# Single-residue replacements in a nanobody against the bacterial ribonuclease P protein

The site on the protein component of bacterial ribonuclease P posed a mixed chemical problem. Its helices and loops placed aliphatic side chains among serines, charged residues and backbone polar groups, so a binder had to cover nonpolar surface without leaving polar atoms unpaired. All structures and binding changes were assessed by computation rather than in the laboratory.

Target sequence: MKRELRLKSSKDFKRVRQDGEIYSHPLVVLFAIQNQLEFTRIGVAAGKTIGNAVTRNKIKRRLRAILTDIHKSLKPGWDILVIARKPSRDASFEGLKEAISGQVLRAGLLANNK

Starting nanobody (VHH) sequence: QVQLVESGGGLVQAGGSLRLSCAASGYTSSINLMGWFRQAPGKEREGVAAMITSSGMTLYADSVKGRFTISRDKGKNTVYLQMDSLKPEDTATYYCAANSRSGVRSYQEHWGQGTQVTVSS

The predicted pose of the binder on its target:
Amino acid sequence: MKRELRLKSSKDFKRVRQDGEIYSHPLVVLFAIQNQLEFTRIGVAAGKTIGNAVTRNKIKRRLRAILTDIHKSLKPGWDILVIARKPSRDASFEGLKEAISGQVLRAGLLANNK
Amino acid sequence: QVQLVESGGGLVQAGGSLRLSCAASGYTSSINLMGWFRQAPGKEREGVAAMITSSGMTLYADSVKGRFTISRDKGKNTVYLQMDSLKPEDTATYYCAANSRSGVRSYQEHWGQGTQVTVSS
């Protein structure tokens, strides 16, 4: 995923978590809020409770891989943050895909729900 | 530039099955996703299932997982929704939808006319 399509700054992460709509799943939480850009940005996070740095980085890479596959099909103009929850440590890759997919669909990020 | 034509709706008893079809025509090379959305009277339209064109990755709403299956033909311009174990709560107008993008400013949504699915108890 191109650098400009990533949500990277801690300021942006805080804004999306504080002001965004929340879509929860046992494995992940998806936050989404409109931005003022003509493209959608995606960030991933894994908290310290998940494990050591190696474990957290592995989970973040899996989340990024899934979200990269989806990104081209997303509506433009959104900031999306996906945060791994502790059970995602032991989830299969397919389980993570299903979890993220359900939240993306619920959030109306592929086409308007209305 | 893109036209979507749905078919396959109807009346069915609870526990029954239906298969919806959506054929895309026109400038289909720009389609990034095709999928199904539904709207019951008095409710907001909700996503049901979708397929990403490039990878074939499928997405499902939690309420339909294990009962509904999205698939496509070899040409990738027709998608199907196999709906099994239907419940009265699945009663809705089902819309085929696609999104397309060939650049930042070329994003478009395309919608079919809708087909009615009614599940009687």

Residues were numbered sequentially along each chain, not by an antibody scheme. Each candidate carried one replacement in the binder and was compared with the parent sequence, the best design at that point.

## Tyrosine in place of Leu59

With tyrosine in place of Leu59, the binder's predicted hold on the target was much looser. This CDR2 leucine had rested against target Ser101 and Val104. Tyrosine met Ser101, Leu105 and Leu110, but the pose shifted, and binder Arg45, Met57 and Trp111 lost their packing against target Lys114, Ile70 and Ala111, respectively. The large, hydroxyl-bearing ring probably did not fit the original arrangement.

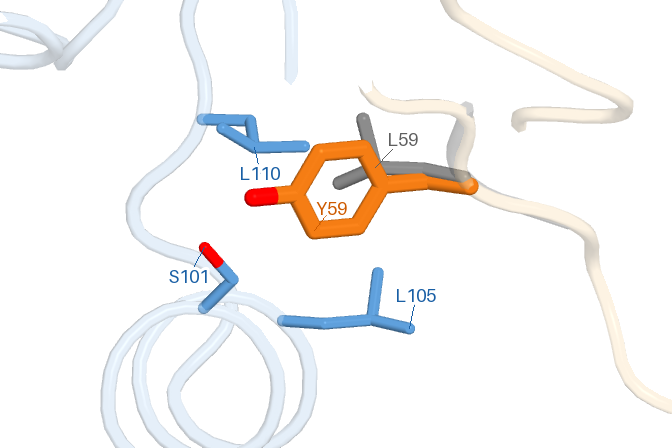
Tyrosine (orange) in place of Leu59 (gray), with target Ser101, Leu105 and Leu110 (blue) and the old binder laid onto the new pose. Only one of the repeated predictions is pictured each time, with dashes for its possible hydrogen bonds; the text follows the consensus of the predictions, so the two can differ.

## Glutamate in place of Tyr107

The computed binding call for glutamate in place of Tyr107 was a large loss. The CDR3 tyrosine had lain against target Lys75 and Pro76, whereas this candidate could not be placed reliably. A negative charge near lysine might seem attractive, but apparently did not substitute for the ring's broad surface.

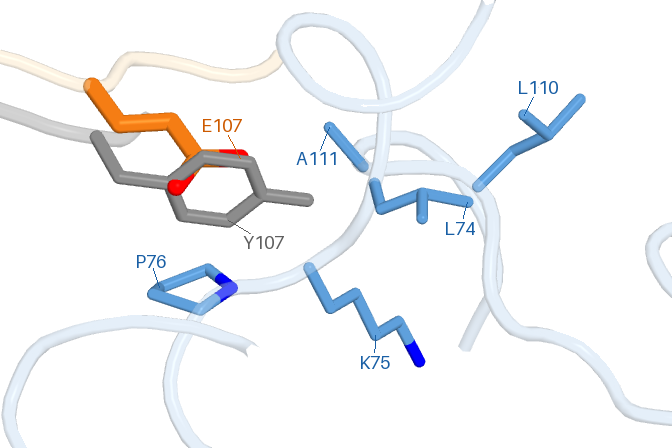
Glutamate in place of Tyr107, with target Lys75 and Pro76.

## Glycine in place of Leu59

For glycine in place of Leu59, the predicted binding outlook was negative. Leucine's packing against target Ser101 and Val104 gave way to glancing contact with Ser101, Gly102 and Leu105. Binder Met57 gained contact with target Ile66, but removing the side chain presumably left part of the helix uncovered.

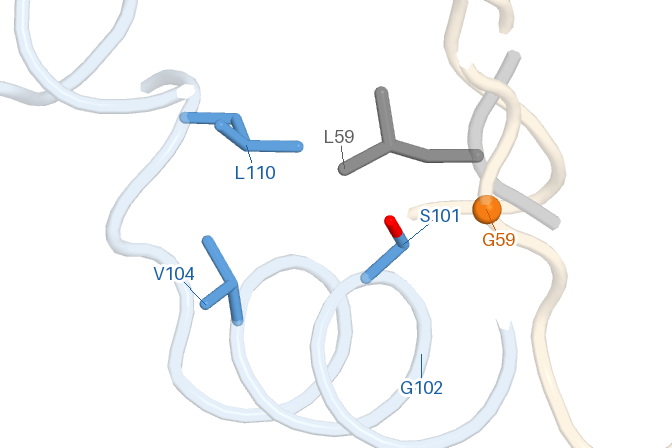
Glycine in place of Leu59, with target Ser101, Gly102 and Val104.

## Aspartate in place of Tyr107

Aspartate in place of Tyr107 left the modelled hold far looser. No dependable complex emerged to compare with tyrosine's packing against target Lys75 and Pro76. A short carboxylate was probably a poor partner for the proline ring and the hydrocarbon stem of lysine.

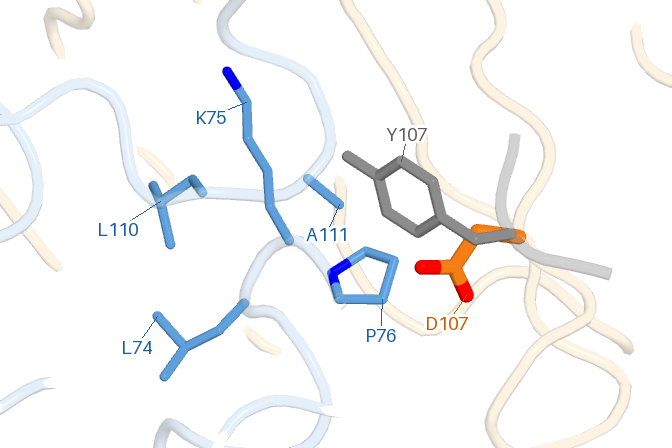
Aspartate in place of Tyr107, with target Leu74, Lys75 and Pro76.

## Phenylalanine in place of Asn99

The binding call for phenylalanine in place of Asn99 was a large predicted loss. This CDR3 asparagine had hydrogen-bonded to the backbone of target Ser73 and Leu110, bridging two separate stretches of chain. The candidate's position on the target was uncertain, plausibly because a phenyl ring could supply neither bond.

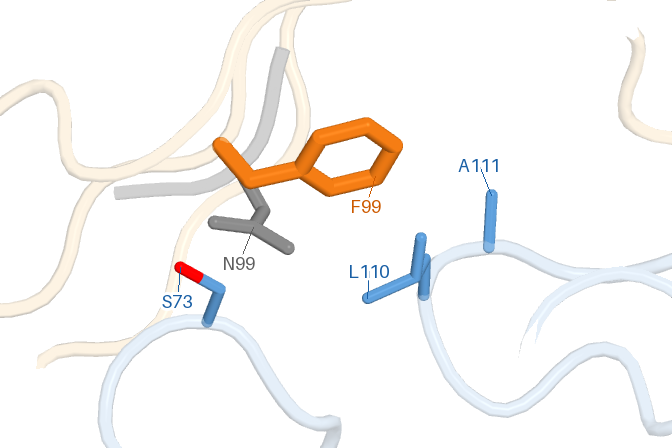
Phenylalanine in place of Asn99, with target Ser73, Leu110 and Ala111.

## Histidine in place of Leu59

The computed outlook for histidine in place of Leu59 was strongly negative. Whereas leucine had fitted against target Ser101 and Val104, histidine yielded no trustworthy binding geometry. Its flat, polar ring may have matched this largely aliphatic patch poorly.

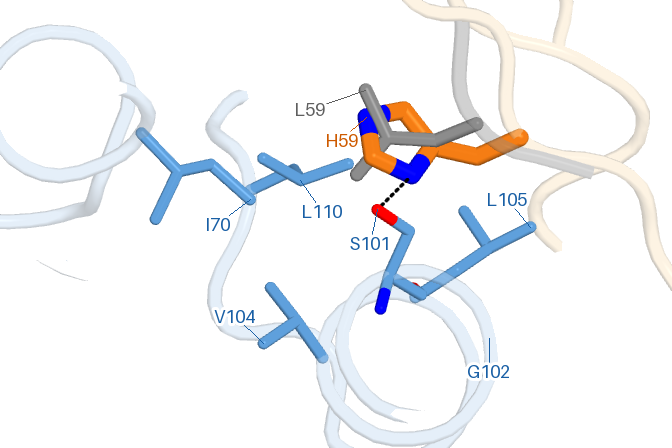
Histidine in place of Leu59, with target Ser101, Val104 and Leu105.

## Asparagine in place of Tyr107

With asparagine in place of Tyr107, the expected hold was much looser. The ring that had covered target Lys75 and Pro76 was gone, and the complex was poorly defined. Because a neutral amide fared like both acids, loss of the ring seemed a better explanation than added charge.

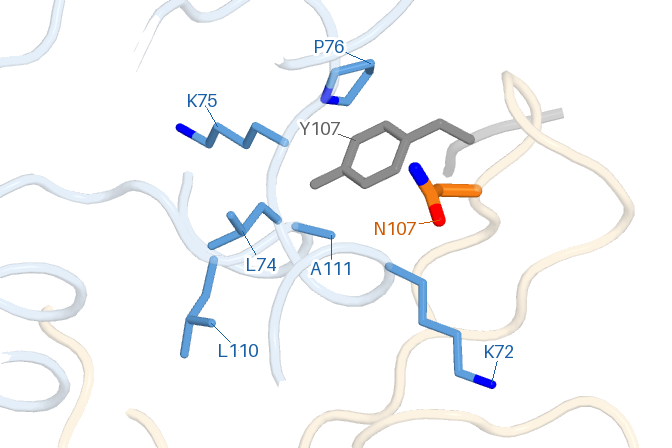
Asparagine in place of Tyr107, with target Lys75 and Pro76.

## Valine in place of Ile52

The predicted binding call for valine in place of Ile52 was a gain. The CDR2 isoleucine had pressed against target Ile70 and Ser73, while valine only grazed these residues and Asp69. Binder Ser55, however, acquired a hydrogen bond to target Asp69. Trimming one carbon may have let the loop settle into a position suited to that bond. This candidate became the parent sequence.

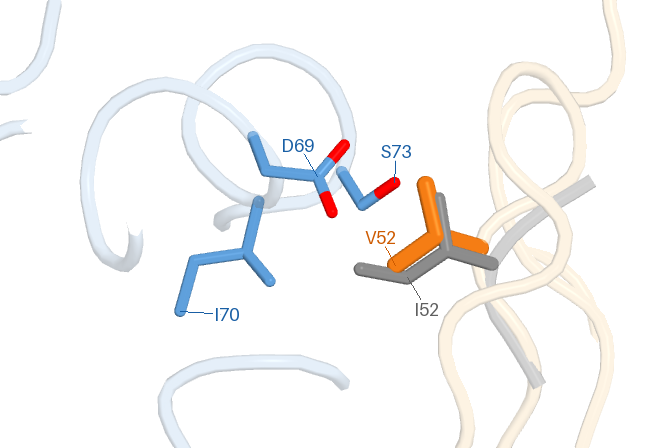
Valine in place of Ile52, with target Asp69, Ile70 and Ser73.

## Tyrosine in place of Ser55

For tyrosine in place of Ser55, the modelled outlook was strongly negative. Serine's hydrogen bond to target Asp69 was exchanged for simple packing, and binder Leu59 lost contact with target Val104. Tyrosine also offered a hydroxyl, but probably carried it too far from the CDR2 backbone to engage the carboxylate.

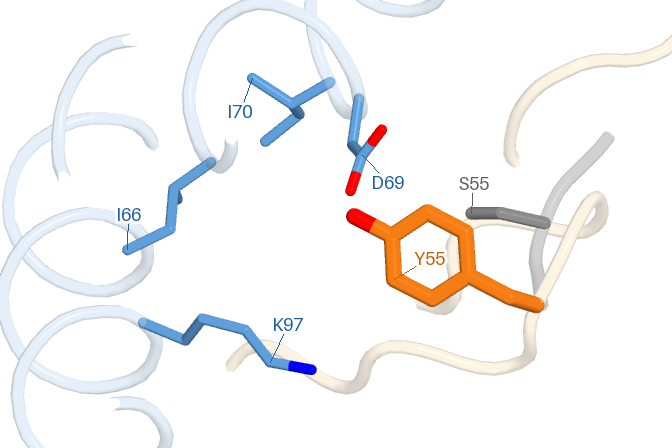
Tyrosine in place of Ser55, with target Ile66, Asp69 and Ile70.

## Methionine in place of Leu33

Methionine in place of Leu33 made the predicted hold tighter. The CDR1 leucine had contacted target Ser73 and Leu110, and methionine retained only Leu110. The contacts did not explain the gain, although a flexible, unbranched chain may have fitted with less strain. The replacement joined Val52 in the parent sequence.

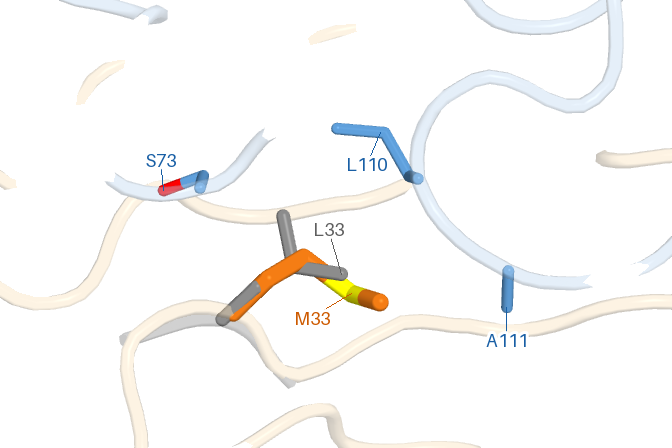
Methionine in place of Leu33, with target Ser73, Leu110 and Ala111.

## Lysine in place of Leu59

The computed call for lysine in place of Leu59 was a large loss of binding. In the parent sequence, leucine now lay against target Ser101, Val104 and Leu105, but with lysine no reliable placement was found. Burying a charge against these uncharged residues would probably have been costly.

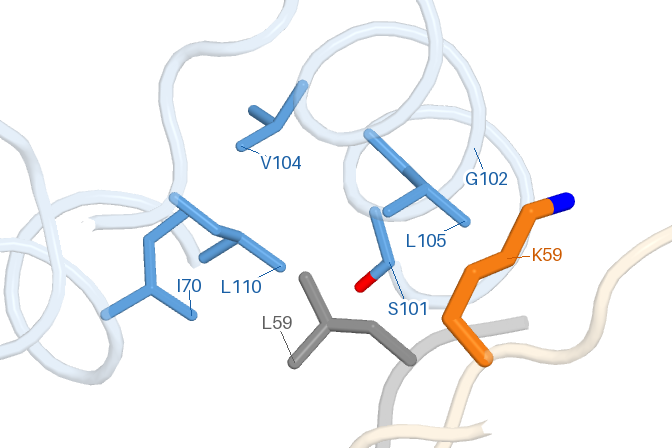
Lysine in place of Leu59, with target Ser101, Val104 and Leu105.

## Serine in place of Asn99

The expected binding outlook for serine in place of Asn99 was negative. The hydrogen bonds to target Ser73 and Leu110 disappeared, leaving faint contact with Ser73 and Ala111. Binder Arg101 also moved its hydrogen bond from the backbone of target Glu38 to that of Leu74. Although polar, serine appeared too short to form asparagine's bridge.

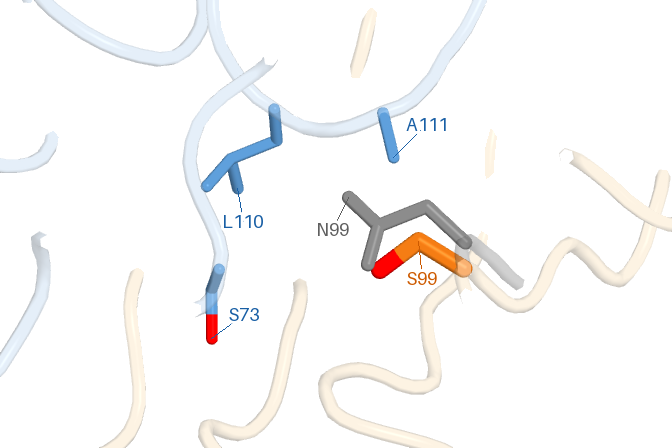
Serine in place of Asn99, with target Ser73, Leu110 and Ala111.

## Histidine in place of Asn99

With histidine in place of Asn99, the computed hold was far looser. Histidine kept the bond to the backbone of target Ser73 but not Leu110, and binder Arg101 lost its bond to target Glu38. Taken with phenylalanine and serine, this suggested that both bonds mattered and that a bulky ring added a further penalty.

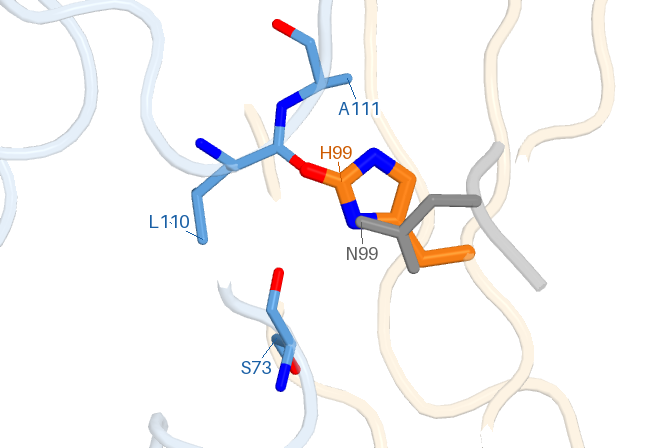
Histidine in place of Asn99, with target Ser73, Leu110 and Ala111.

## Phenylalanine in place of Leu59

The modelled binding call for phenylalanine in place of Leu59 was a loss. The ring kept target Ser101 and Val104, gave up Leu105, and reached Ile70 and Leu110. Binder Met33 and Met57 gained target Ala111 and Ile66, respectively, while binder Phe37 moved from target Ala111 to Asn113. Binder Asn99, however, lost both bonds to the target backbone, which probably outweighed the added packing.

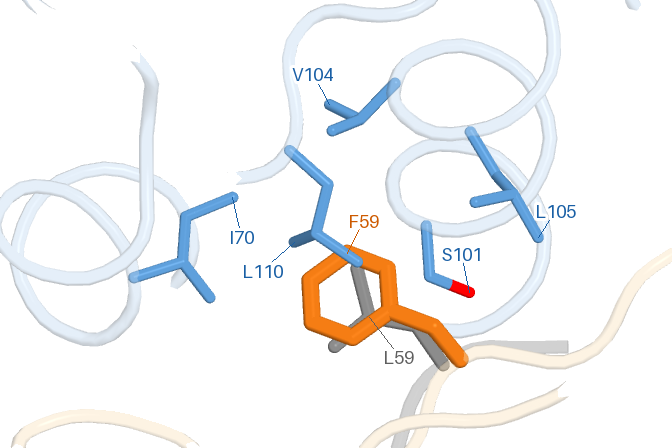
Phenylalanine in place of Leu59, with target Ile70, Ser101, Val104 and Leu110.

## Tryptophan in place of Met57

For tryptophan in place of Met57, the predicted outlook was negative. Tryptophan preserved this CDR2 position's contacts with target Asp69, Ile70 and Lys97, adding Ile66 and a hydrogen bond to Ser101. Binder Asn32 gained packing against target Ser73, as did binder Val52 and Leu59 against target Ile70. Yet binder Ser55 lost its bond to target Asp69, suggesting that this bond was worth more than the extra contact.

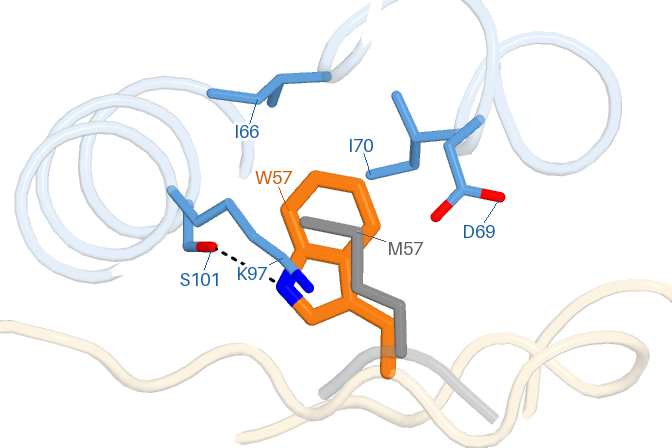
Tryptophan in place of Met57, with target Ile66, Asp69, Ile70, Lys97 and Ser101.

## Tyrosine in place of Arg101

Tyrosine in place of Arg101 left the predicted hold neither appreciably tighter nor looser. This CDR3 position exchanged a hydrogen bond to the backbone of target Glu38 for packing against Pro76, and binder Asn32 gained a bond to the backbone of target Lys72. These changes seemed to offset one another, and the parent sequence was retained.

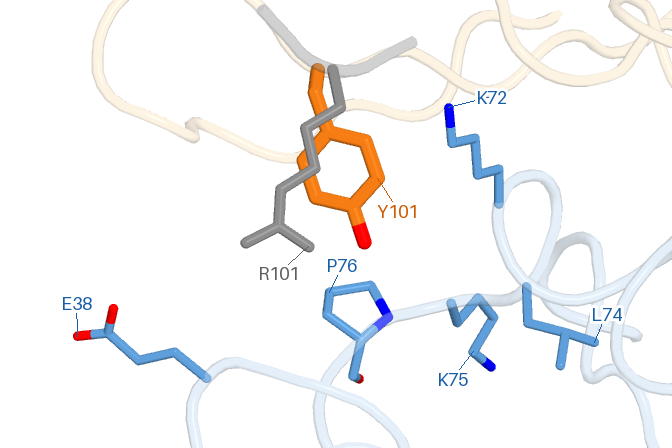
Tyrosine in place of Arg101, with target Glu38, Lys72 and Pro76.

## Final design and preferences of the site

The best design combined valine in place of Ile52 with methionine in place of Leu33, and was predicted to bind far better than the starting nanobody, with a confidently modelled interface.

Final sequence: QVQLVESGGGLVQAGGSLRLSCAASGYTSSINMMGWFRQAPGKEREGVAAMVTSSGMTLYADSVKGRFTISRDKGKNTVYLQMDSLKPEDTATYYCAANSRSGVRSYQEHWGQGTQVTVSS

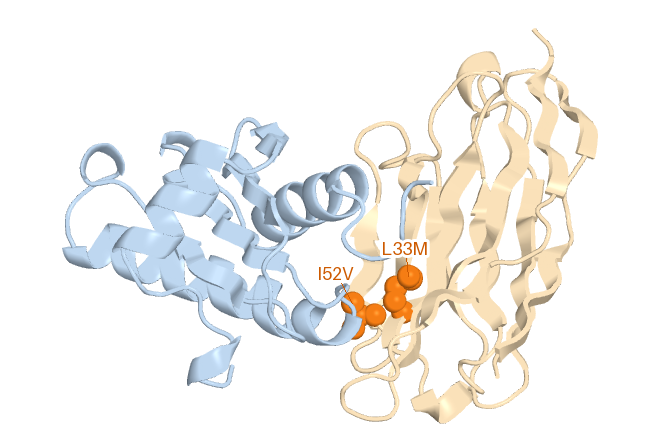
The whole final complex, with the target pale blue, the binder pale orange, and binder Met33 and Val52 side chains as orange spheres.

The predictions favored keeping three binder residues for which every replacement tried was detrimental. Leu59 supplied a medium-sized aliphatic chain for target Ser101, Val104 and Leu105. Asn99 provided a compact amide bridging the backbone of target Ser73 and Leu110, and Tyr107 laid an aromatic ring against target Lys75 and Pro76.

Around these, the models preferred a small valine at binder position 52, a short hydrogen-bond donor at 55 for target Asp69, and flexible methionines at 33 and 57. Binder position 101 tolerated arginine or tyrosine. Binder Phe37, Arg45, Glu109 and Trp111 engaged the target's C-terminal tail, and binder Lys65 formed a salt bridge with target Glu98, but their importance went untested.

The predictions argued against glycine, lysine or rings at binder position 59, short polar or acidic residues at 107, a shorter chain or a ring at 99, and bulky aromatics at 55 and 57. Overall, they favored nonpolar side chains that fitted without disturbing the hydrogen bonds of binder Ser55 and Asn99 over larger ones that merely touched more of the target.